# Substitutions in a minibinder against Aquimarina RadC

The starting design is an 87-residue minibinder that rests its first helix against helices of the DNA repair protein RadC from Aquimarina, with its second strand also touching the target.

Target sequence (possibly a single domain): MKTTNTLLSKVSEAKIIYANKVKACDRIKIKWSKDAALLFKESWDYDTIDAFETFKAMYLNRTNQVLAIVTISTGGISYALADPAKVFCGAIKCLASGIILCHNHPSGSLTPSNADKKLTERMKHAGEILGITILDHLIISREGYRSIADEGEL

Starting design: GITVRADIEIIKLDPDDIDDLEISAEIYNESEDPDVDPEYVILLGLRGAREAAIHYKENYGDKPSMEYIAIVKMDDDGNITYEIEEQ

Here is the predicted structure of the unmutated complex.
Amino acid sequence: MKTTNTLLSKVSEAKIIYANKVKACDRIKIKWSKDAALLFKESWDYDTIDAFETFKAMYLNRTNQVLAIVTISTGGISYALADPAKVFCGAIKCLASGIILCHNHPSGSLTPSNADKKLTERMKHAGEILGITILDHLIISREGYRSIADEGEL
Amino acid sequence: GITVRADIEIIKLDPDDIDDLEISAEIYNESEDPDVDPEYVILLGLRGAREAAIHYKENYGDKPSMEYIAIVKMDDDGNITYEIEEQ
Repeated sequence: MKTTNTLLSKVSEAKIIYANKVKACDRIKIKWSKDAALLFKESWDYDTIDAFETFKAMYLNRTNQVLAIVTISTGGISYALADPAKVFCGAIKCLASGIILCHNHPSGSLTPSNADKKLTERMKHAGEILGITILDHLIISREGYRSIADEGEL
Repeated sequence: GITVRADIEIIKLDPDDIDDLEISAEIYNESEDPDVDPEYVILLGLRGAREAAIHYKENYGDKPSMEYIAIVKMDDDGNITYEIEEQ
């Protein structure tokens, strides 16, 4: 049944809001989780890092060079604002092969919640369908970070 | 299994930058079983869009735009196959 009742589902275009175009010779390579954490924290709004959650994606090529960092959601109470379609549309526009996810805990806690773990699993599953690898999920605060991959929980 | 059709348009926004693309997809569920999880339909359609964009950059990057139809299938074991056809 593909008539007037066909549900048209358009891909929401994830806006990669002005990641500066980085020449290939100037791209930063991610070797360790701390390299990714540093870059994420440089991109973060420190006026709000203690106030509400922001969720970002870092898009990487096959040699783990950073193609872009984008804000997926800002503010909000639940991980539902981290829509897999928005995350992966950005990856498709960059032709990324890998993604590092990151969000902050305003409280300063670096402990992944149950909701954070479920979000990570959902993003990994979506990535398997798309052929794009979720490389890590970082939790940051003003003072530190934690890598879910480094804890063996990815 | 799940069968998804994606009607894809790729437009190069800057003729001198192959990475500056607008990618649009209309995604249709063509599965025999109507009880398919809509999120899977969307994700499989996005897979079609990704494969079309890769194909465009590899073969037609000198053109200002291309249209594709992708048929993307996932069997009951989770294996994904796809076919893309430039228009």

All structures and binding effects here come from computer prediction, not laboratory testing. Each design adds binder substitutions to the current lead, initially the starting design.

## Ile23Leu, Leu43Met, Arg47Gln

Strand residue Ile23 touches target Ile92. In the helix, Leu43 meets target Ala126 and Ile129, while Arg47 hydrogen-bonds to that isoleucine's backbone. Does predicted binding improve?

No, it declines sharply, leaving no reliable pose. Shorter, uncharged glutamine may miss the backbone bond, though any of the three substitutions could be responsible.

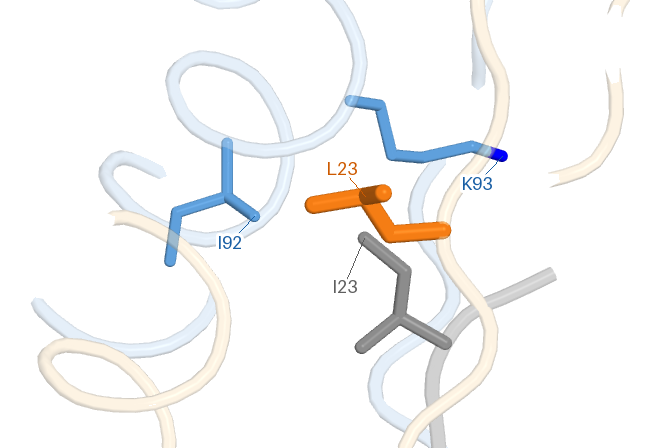
Ile23Leu beside target Ile92 and Lys93, with the old side chain gray, the new orange and target residues blue. Each close-up shows one of several predicted models, with close polar atoms joined by dashes; the text goes by what most predictions agree on, which may be fewer bonds.

## Leu21Asp, Glu30Tyr, Ile54Met

Strand residue Leu21 grazes target Lys93, helical Ile54 grazes target Leu95, and loop residue Glu30 forms a salt bridge with target Lys2. Is this a worse predicted binder?

Yes, far worse, with no dependable placement. Tyrosine cannot keep the salt bridge, but these sparse contacts hardly explain so large a loss.

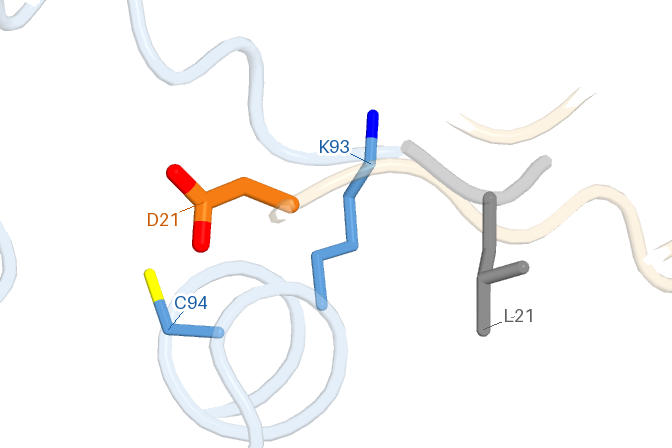
Leu21Asp near target Lys93 and Cys94, overlaid on the earlier pose.

## Glu26Met, Leu44Phe, Leu46Phe

Strand residue Glu26 has no stable partner. In the helix, Leu44 touches target Ile129, and Leu46 target Cys89 and Ile92. Would modelled binding suffer?

Yes, severely, and the pose becomes uncertain. Two rigid rings may fit poorly where leucines nestle against the target's helices.

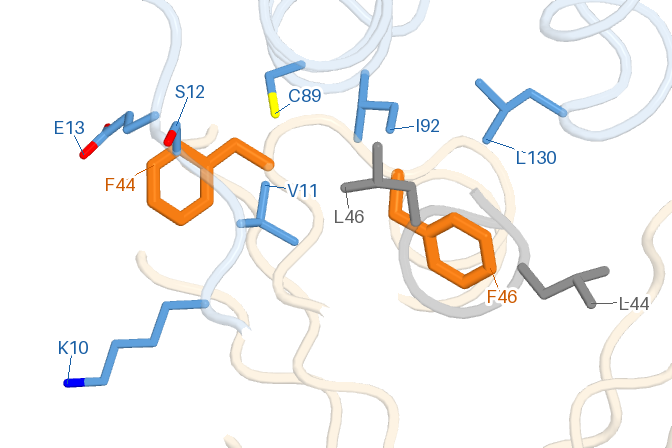
Leu46Phe and Leu44Phe with target Val11, Cys89, Ile92 and Leu130, overlaid on the earlier pose.

## Leu44Ile, Arg47Gln, Arg50Lys

Along the helix, Leu44 and Arg47 both engage target Ile129. Arg50 lies against target Ile92 and Ile132 and hydrogen-bonds to the backbone of target Leu130. Is predicted recognition compromised?

Yes, badly; no convincing complex emerges. Lysine keeps the charge but lacks arginine's broad hydrogen-bonding tip, so both backbone bonds may be weakened together.

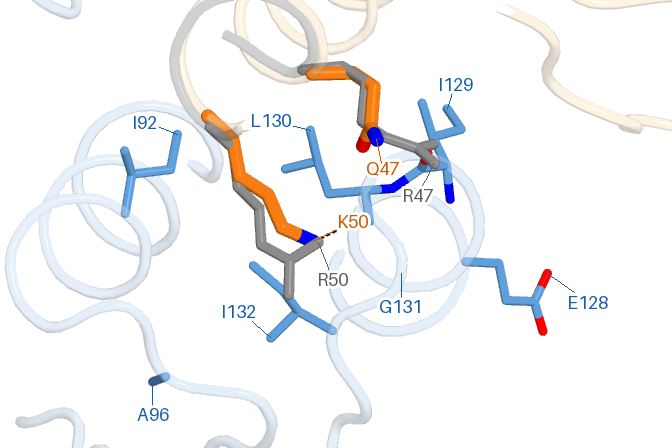
Arg50Lys and Arg47Gln near target Ile92, Ile129, Leu130 and Ile132.

## Arg5Glu, Glu22Gln, Leu43Met

Strand residues Arg5 and Glu22 make no lasting target contact, whereas helical Leu43 sits against target Ala126 and Ile129. What is the predicted consequence?

Decline, a large one, with no trustworthy pose. Flexible methionine may fill the site less snugly than branched leucine, although the charge changes could also matter.

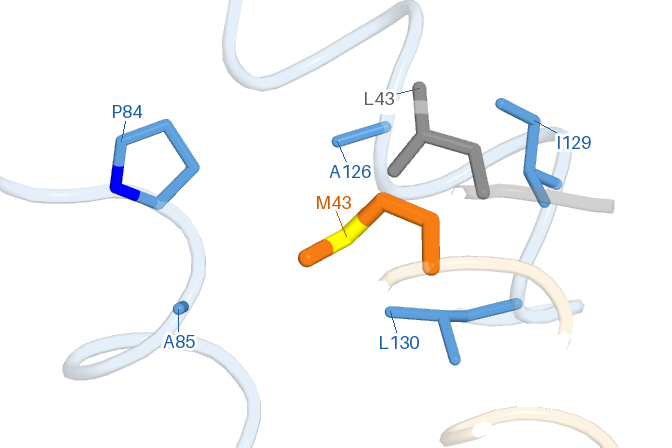
Leu43Met beside target Ala126, Ile129 and Leu130.

## Tyr40Arg, Arg47His, Lys57Ile

All three sit in the helix. Tyr40 hydrogen-bonds to target His125 and touches target Ile129, whose backbone Arg47 bonds. Lys57 rests on target Leu95. Does computed binding improve on the current lead's?

No, it drops steeply, and placement is unresolved. Losing tyrosine's ring and arginine's reach plausibly loosens the hold on target Ile129 from two sides.

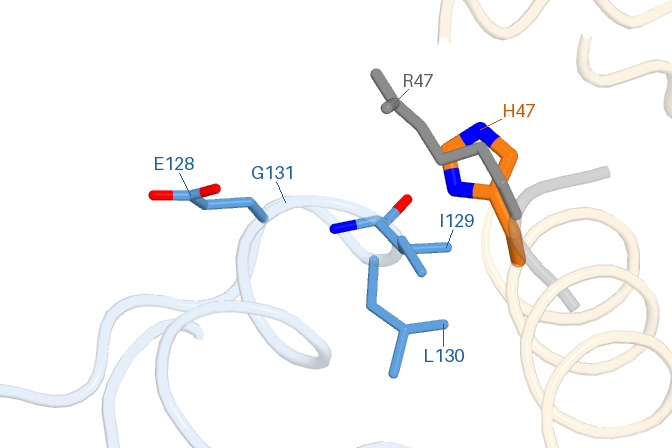
Arg47His beside target Glu128, Ile129, Leu130 and Gly131.

## Asp17Trp, Leu46Val, Arg50Trp

Loop residue Asp17 brushes target Lys21, while helical Leu46 and Arg50 share target Ile92. Is the design expected to bind worse?

Yes, much worse, without a credible pose. Valine is shorter and less suited to a helix, and bulky tryptophan probably cannot reproduce arginine's backbone bond.

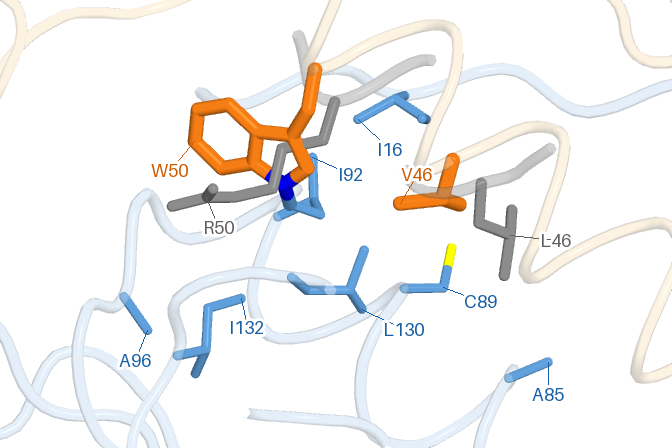
Arg50Trp and Leu46Val near target Cys89, Ile92, Leu130 and Ile132.

## Tyr28Phe, Leu44Gln, Arg50Phe

Strand residue Tyr28 touches target Thr6 and Leu8. Helical Leu44 covers target Ile129, and Arg50 bonds to target Leu130's backbone. Would predicted binding suffer?

Yes, greatly, and no pose is reliable. A polar amide now replaces a hydrophobic contact, and phenylalanine's ring cannot donate the backbone bond; either may contribute.

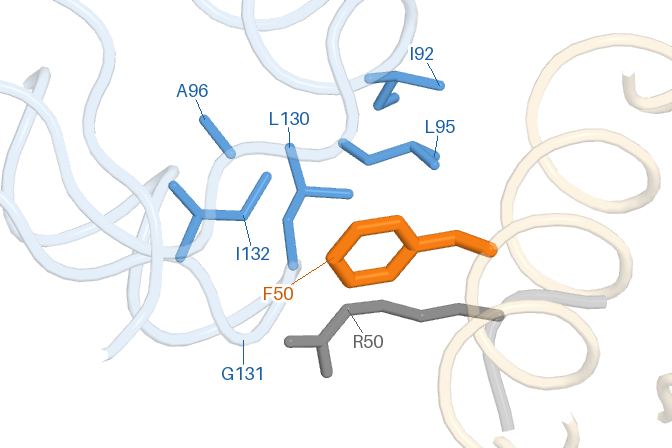
Arg50Phe near target Ile92, Leu130 and Ile132.

## Asp17Tyr, Glu26Pro, Arg50Leu

Loop residue Asp17 skims target Lys21, and strand residue Glu26 lacks a steady partner. Helical Arg50 combines its backbone bond with packing against target Ile92 and Ile132. Is modelled recognition compromised?

Yes, it is plainly weaker, and the binder shifts. Tyr17 grazes target Lys23, Pro26 touches target Glu13, and binder Asp20 and Glu22 gain salt bridges to target Lys21 and Lys15. Leu50 keeps both isoleucine contacts but loses the hydrogen bond, suggesting that packing alone does not replace arginine.

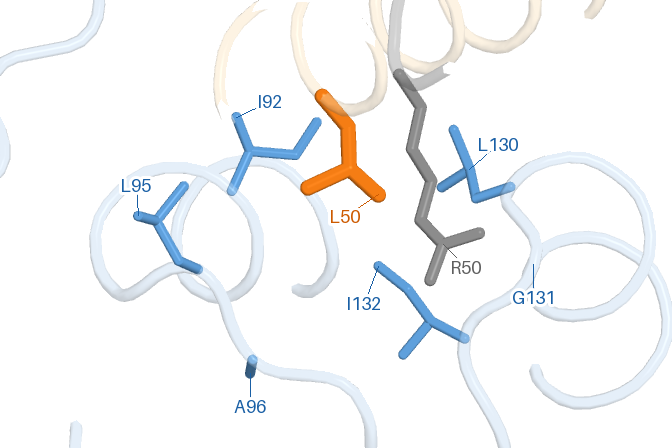
Arg50Leu near target Ile92, Leu130 and Ile132.

## Tyr28Ile, Glu39Gln, Arg50Met

Strand residue Tyr28 meets target Thr6 and Leu8. In the helix, Glu39 pairs with target Arg122, and Arg50 bonds to target Leu130's backbone. Which word describes the predicted effect?

Decline, and a steep one, with no settled pose. Glutamine gives up the salt bridge, while methionine mimics arginine's stalk without its polar tip, so two anchors are probably lost.

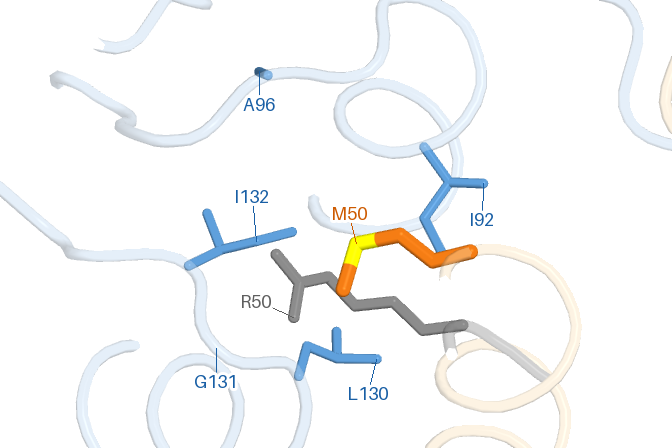
Arg50Met near target Ile92, Leu130 and Ile132.

## Leu43Met, Leu46Met, Ala53Lys

Within the helix, Leu43 touches target Ala126 and Ile129, Leu46 touches target Cys89 and Ile92, and Ala53 just reaches target Leu95. Does predicted binding improve?

No, it falls far, and the complex is uncertain. Leu43Met has now accompanied large losses in three different combinations, which casts suspicion on it without isolating it.

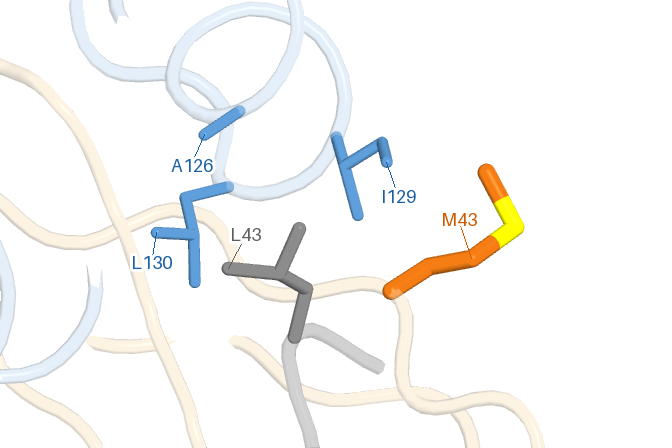
Leu43Met with target Ala126, Ile129 and Leu130, overlaid on the earlier pose.

## Ile23Phe, Ile42Glu, Ile80Val

Strand residues Ile23 and Ile80 touch target Ile92 and Ile129, respectively, while helical Ile42 grazes target Ala85. Is this a worse predicted binder?

No, it is predicted to bind better and becomes the current lead, carrying all three substitutions forward. Phe23 and Val80 keep the same partners, and Glu42 settles against target Ala85. Binder Asp19 now touches target Leu67, binder Asp20 pairs with target Lys21, and binder Leu21 makes a backbone hydrogen bond with target Lys93. Better overall seating may explain the gain, which no single substitution can claim.

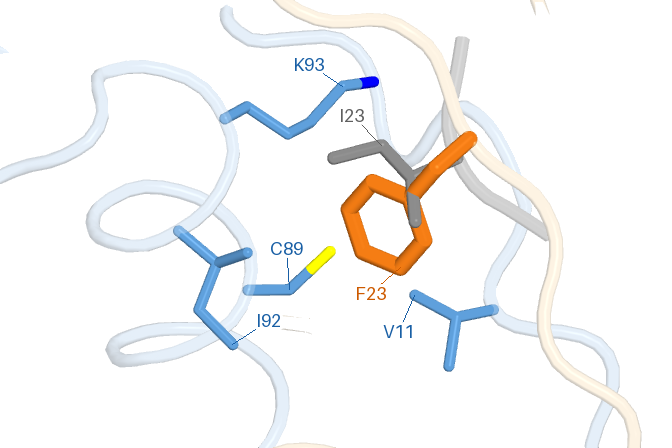
Ile23Phe near target Val11, Cys89, Ile92 and Lys93.

## Ile18Val, Glu26Leu, Glu30Arg

In the new lead's loops, Ile18 brushes target Leu95 and Glu30 touches target Thr4. Strand residue Glu26 has no consistent partner. Would computed binding suffer?

Yes, heavily, with no dependable pose. Removing two acids and adding an arginine may disfavor this lysine-rich target, but the contacts themselves explain little.

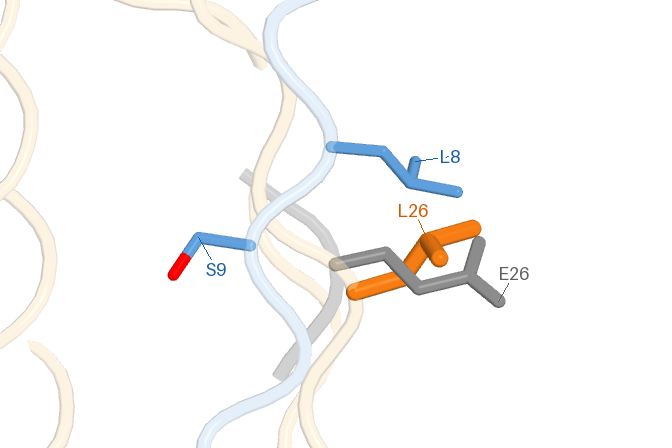
Glu26Leu near target Leu8 and Ser9, overlaid on the earlier pose.

## Phe23Ile, Lys57Val, Tyr60Met

Strand residue Phe23 touches target Ile92, helical Lys57 touches target Leu95, and loop residue Tyr60 has no steady contact. Is predicted recognition compromised?

No, it improves, and this design becomes the current lead. Val57 keeps target Leu95 as a hydrophobic partner, and Met60 makes no lasting contact. The restored Ile23 now packs against target Ile16 and pairs with its backbone. Binder Glu22 gains a salt bridge to target Lys15. Binder Asp19 leaves target Arg27 and Leu67, taking over target Lys21 from binder Asp20.

Strand pairing may underlie the gain. Isoleucine suits strands, but the starting design has it too, so the other substitutions probably matter.

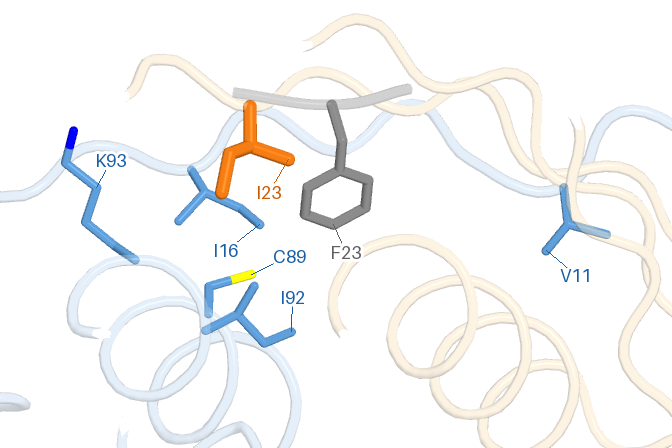
Phe23Ile near target Val11, Ile16 and Ile92.

## Glu30Asn, Leu46Tyr, Arg47Glu

Loop residue Glu30 now touches target Leu8. Helical Leu46 meets target Ala85, Cys89 and Ile92, and Arg47 still bonds to target Ile129's backbone. What is the modelled consequence?

Decline, a severe one, leaving placement unresolved. Tyrosine may crowd leucine's site, and negatively charged glutamate cannot donate a hydrogen bond to a backbone carbonyl.

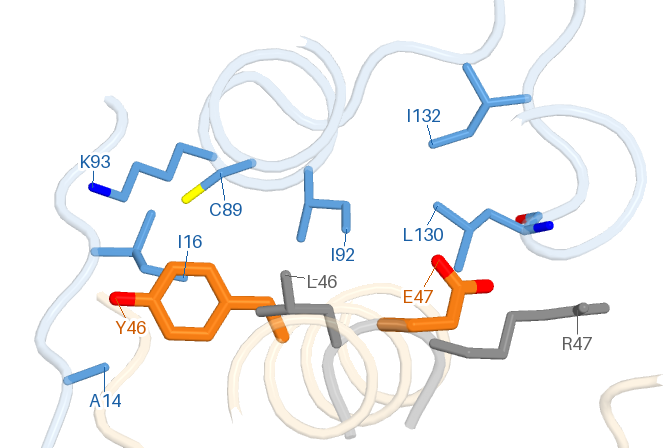
Leu46Tyr and Arg47Glu near target Cys89, Ile92 and Leu130.

## Asp7Trp, Ala25Tyr, Ile27Tyr

Asp7, in the first strand, has no stable target contact. In the second, Ala25 pairs backbone to backbone with target Ala14, and Ile27 with target Val11 and Ser12. Does predicted binding improve on the current lead's?

No, it plainly declines. Trp7 finds no steady partner. Tyr25 keeps its backbone bond and packs against target Ala14 and Ile16, but Tyr27 only touches target Ser12, losing its pairing. Binder Asp19 and Asp20 lose salt bridges to target Lys21 and Lys93, and binder Leu46 leaves target Cys89. The rings may pry the strands apart.

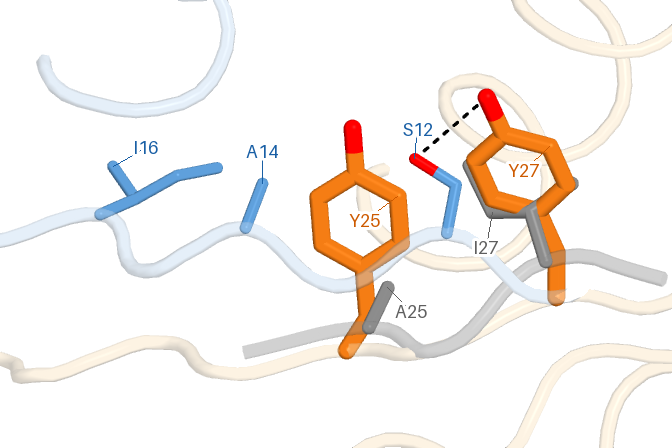
Ile27Tyr and Ala25Tyr beside target Ser12, Ala14 and Ile16.

## What the target wants

The best design carries Ile42Glu, Lys57Val, Tyr60Met and Ile80Val. It has a confidently modelled interface and is predicted to bind far better than the starting design.

Final design: GITVRADIEIIKLDPDDIDDLEISAEIYNESEDPDVDPEYVELLGLRGAREAAIHYVENMGDKPSMEYIAIVKMDDDGNVTYEIEEQ

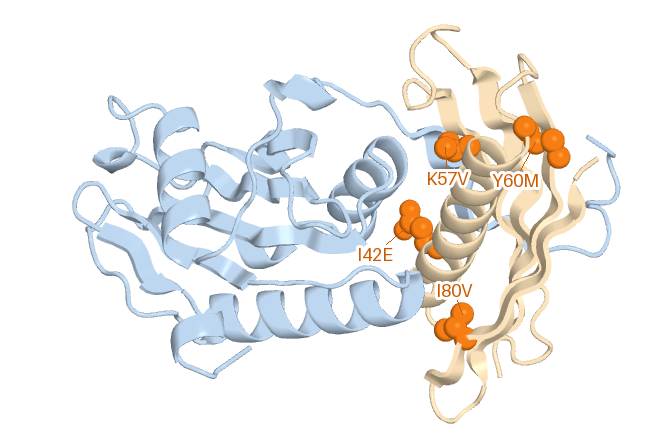
The final complex, with the target pale blue, the binder pale orange and side chains differing from the start as orange spheres.

The predictions favor a binder helix with leucines at 43, 44 and 46 covering the target's hydrophobic patch around Ile92 and Ile129, and Arg47 and Arg50 bonding to the target backbone from Ile129 to Gly131. Binder Glu39 and Tyr40 supply an acid for target Arg122 and a hydrogen-bonding ring for target His125. Compact valines serve at binder positions 57 and 80.

They also favor a binder strand whose Ile23, Ala25, Ile27 and Asn29 pair with the target backbone between Ser9 and Ile16. Acids at binder positions 19, 20, 22 and 26 meet target Lys21, Lys93, Lys15 and Lys10, respectively.

Because substitutions always come in groups, the cautions are inferences: the predictions favor keeping both arginines, leaving the three leucines unchanged, and avoiding bulky rings at binder positions 25 and 27.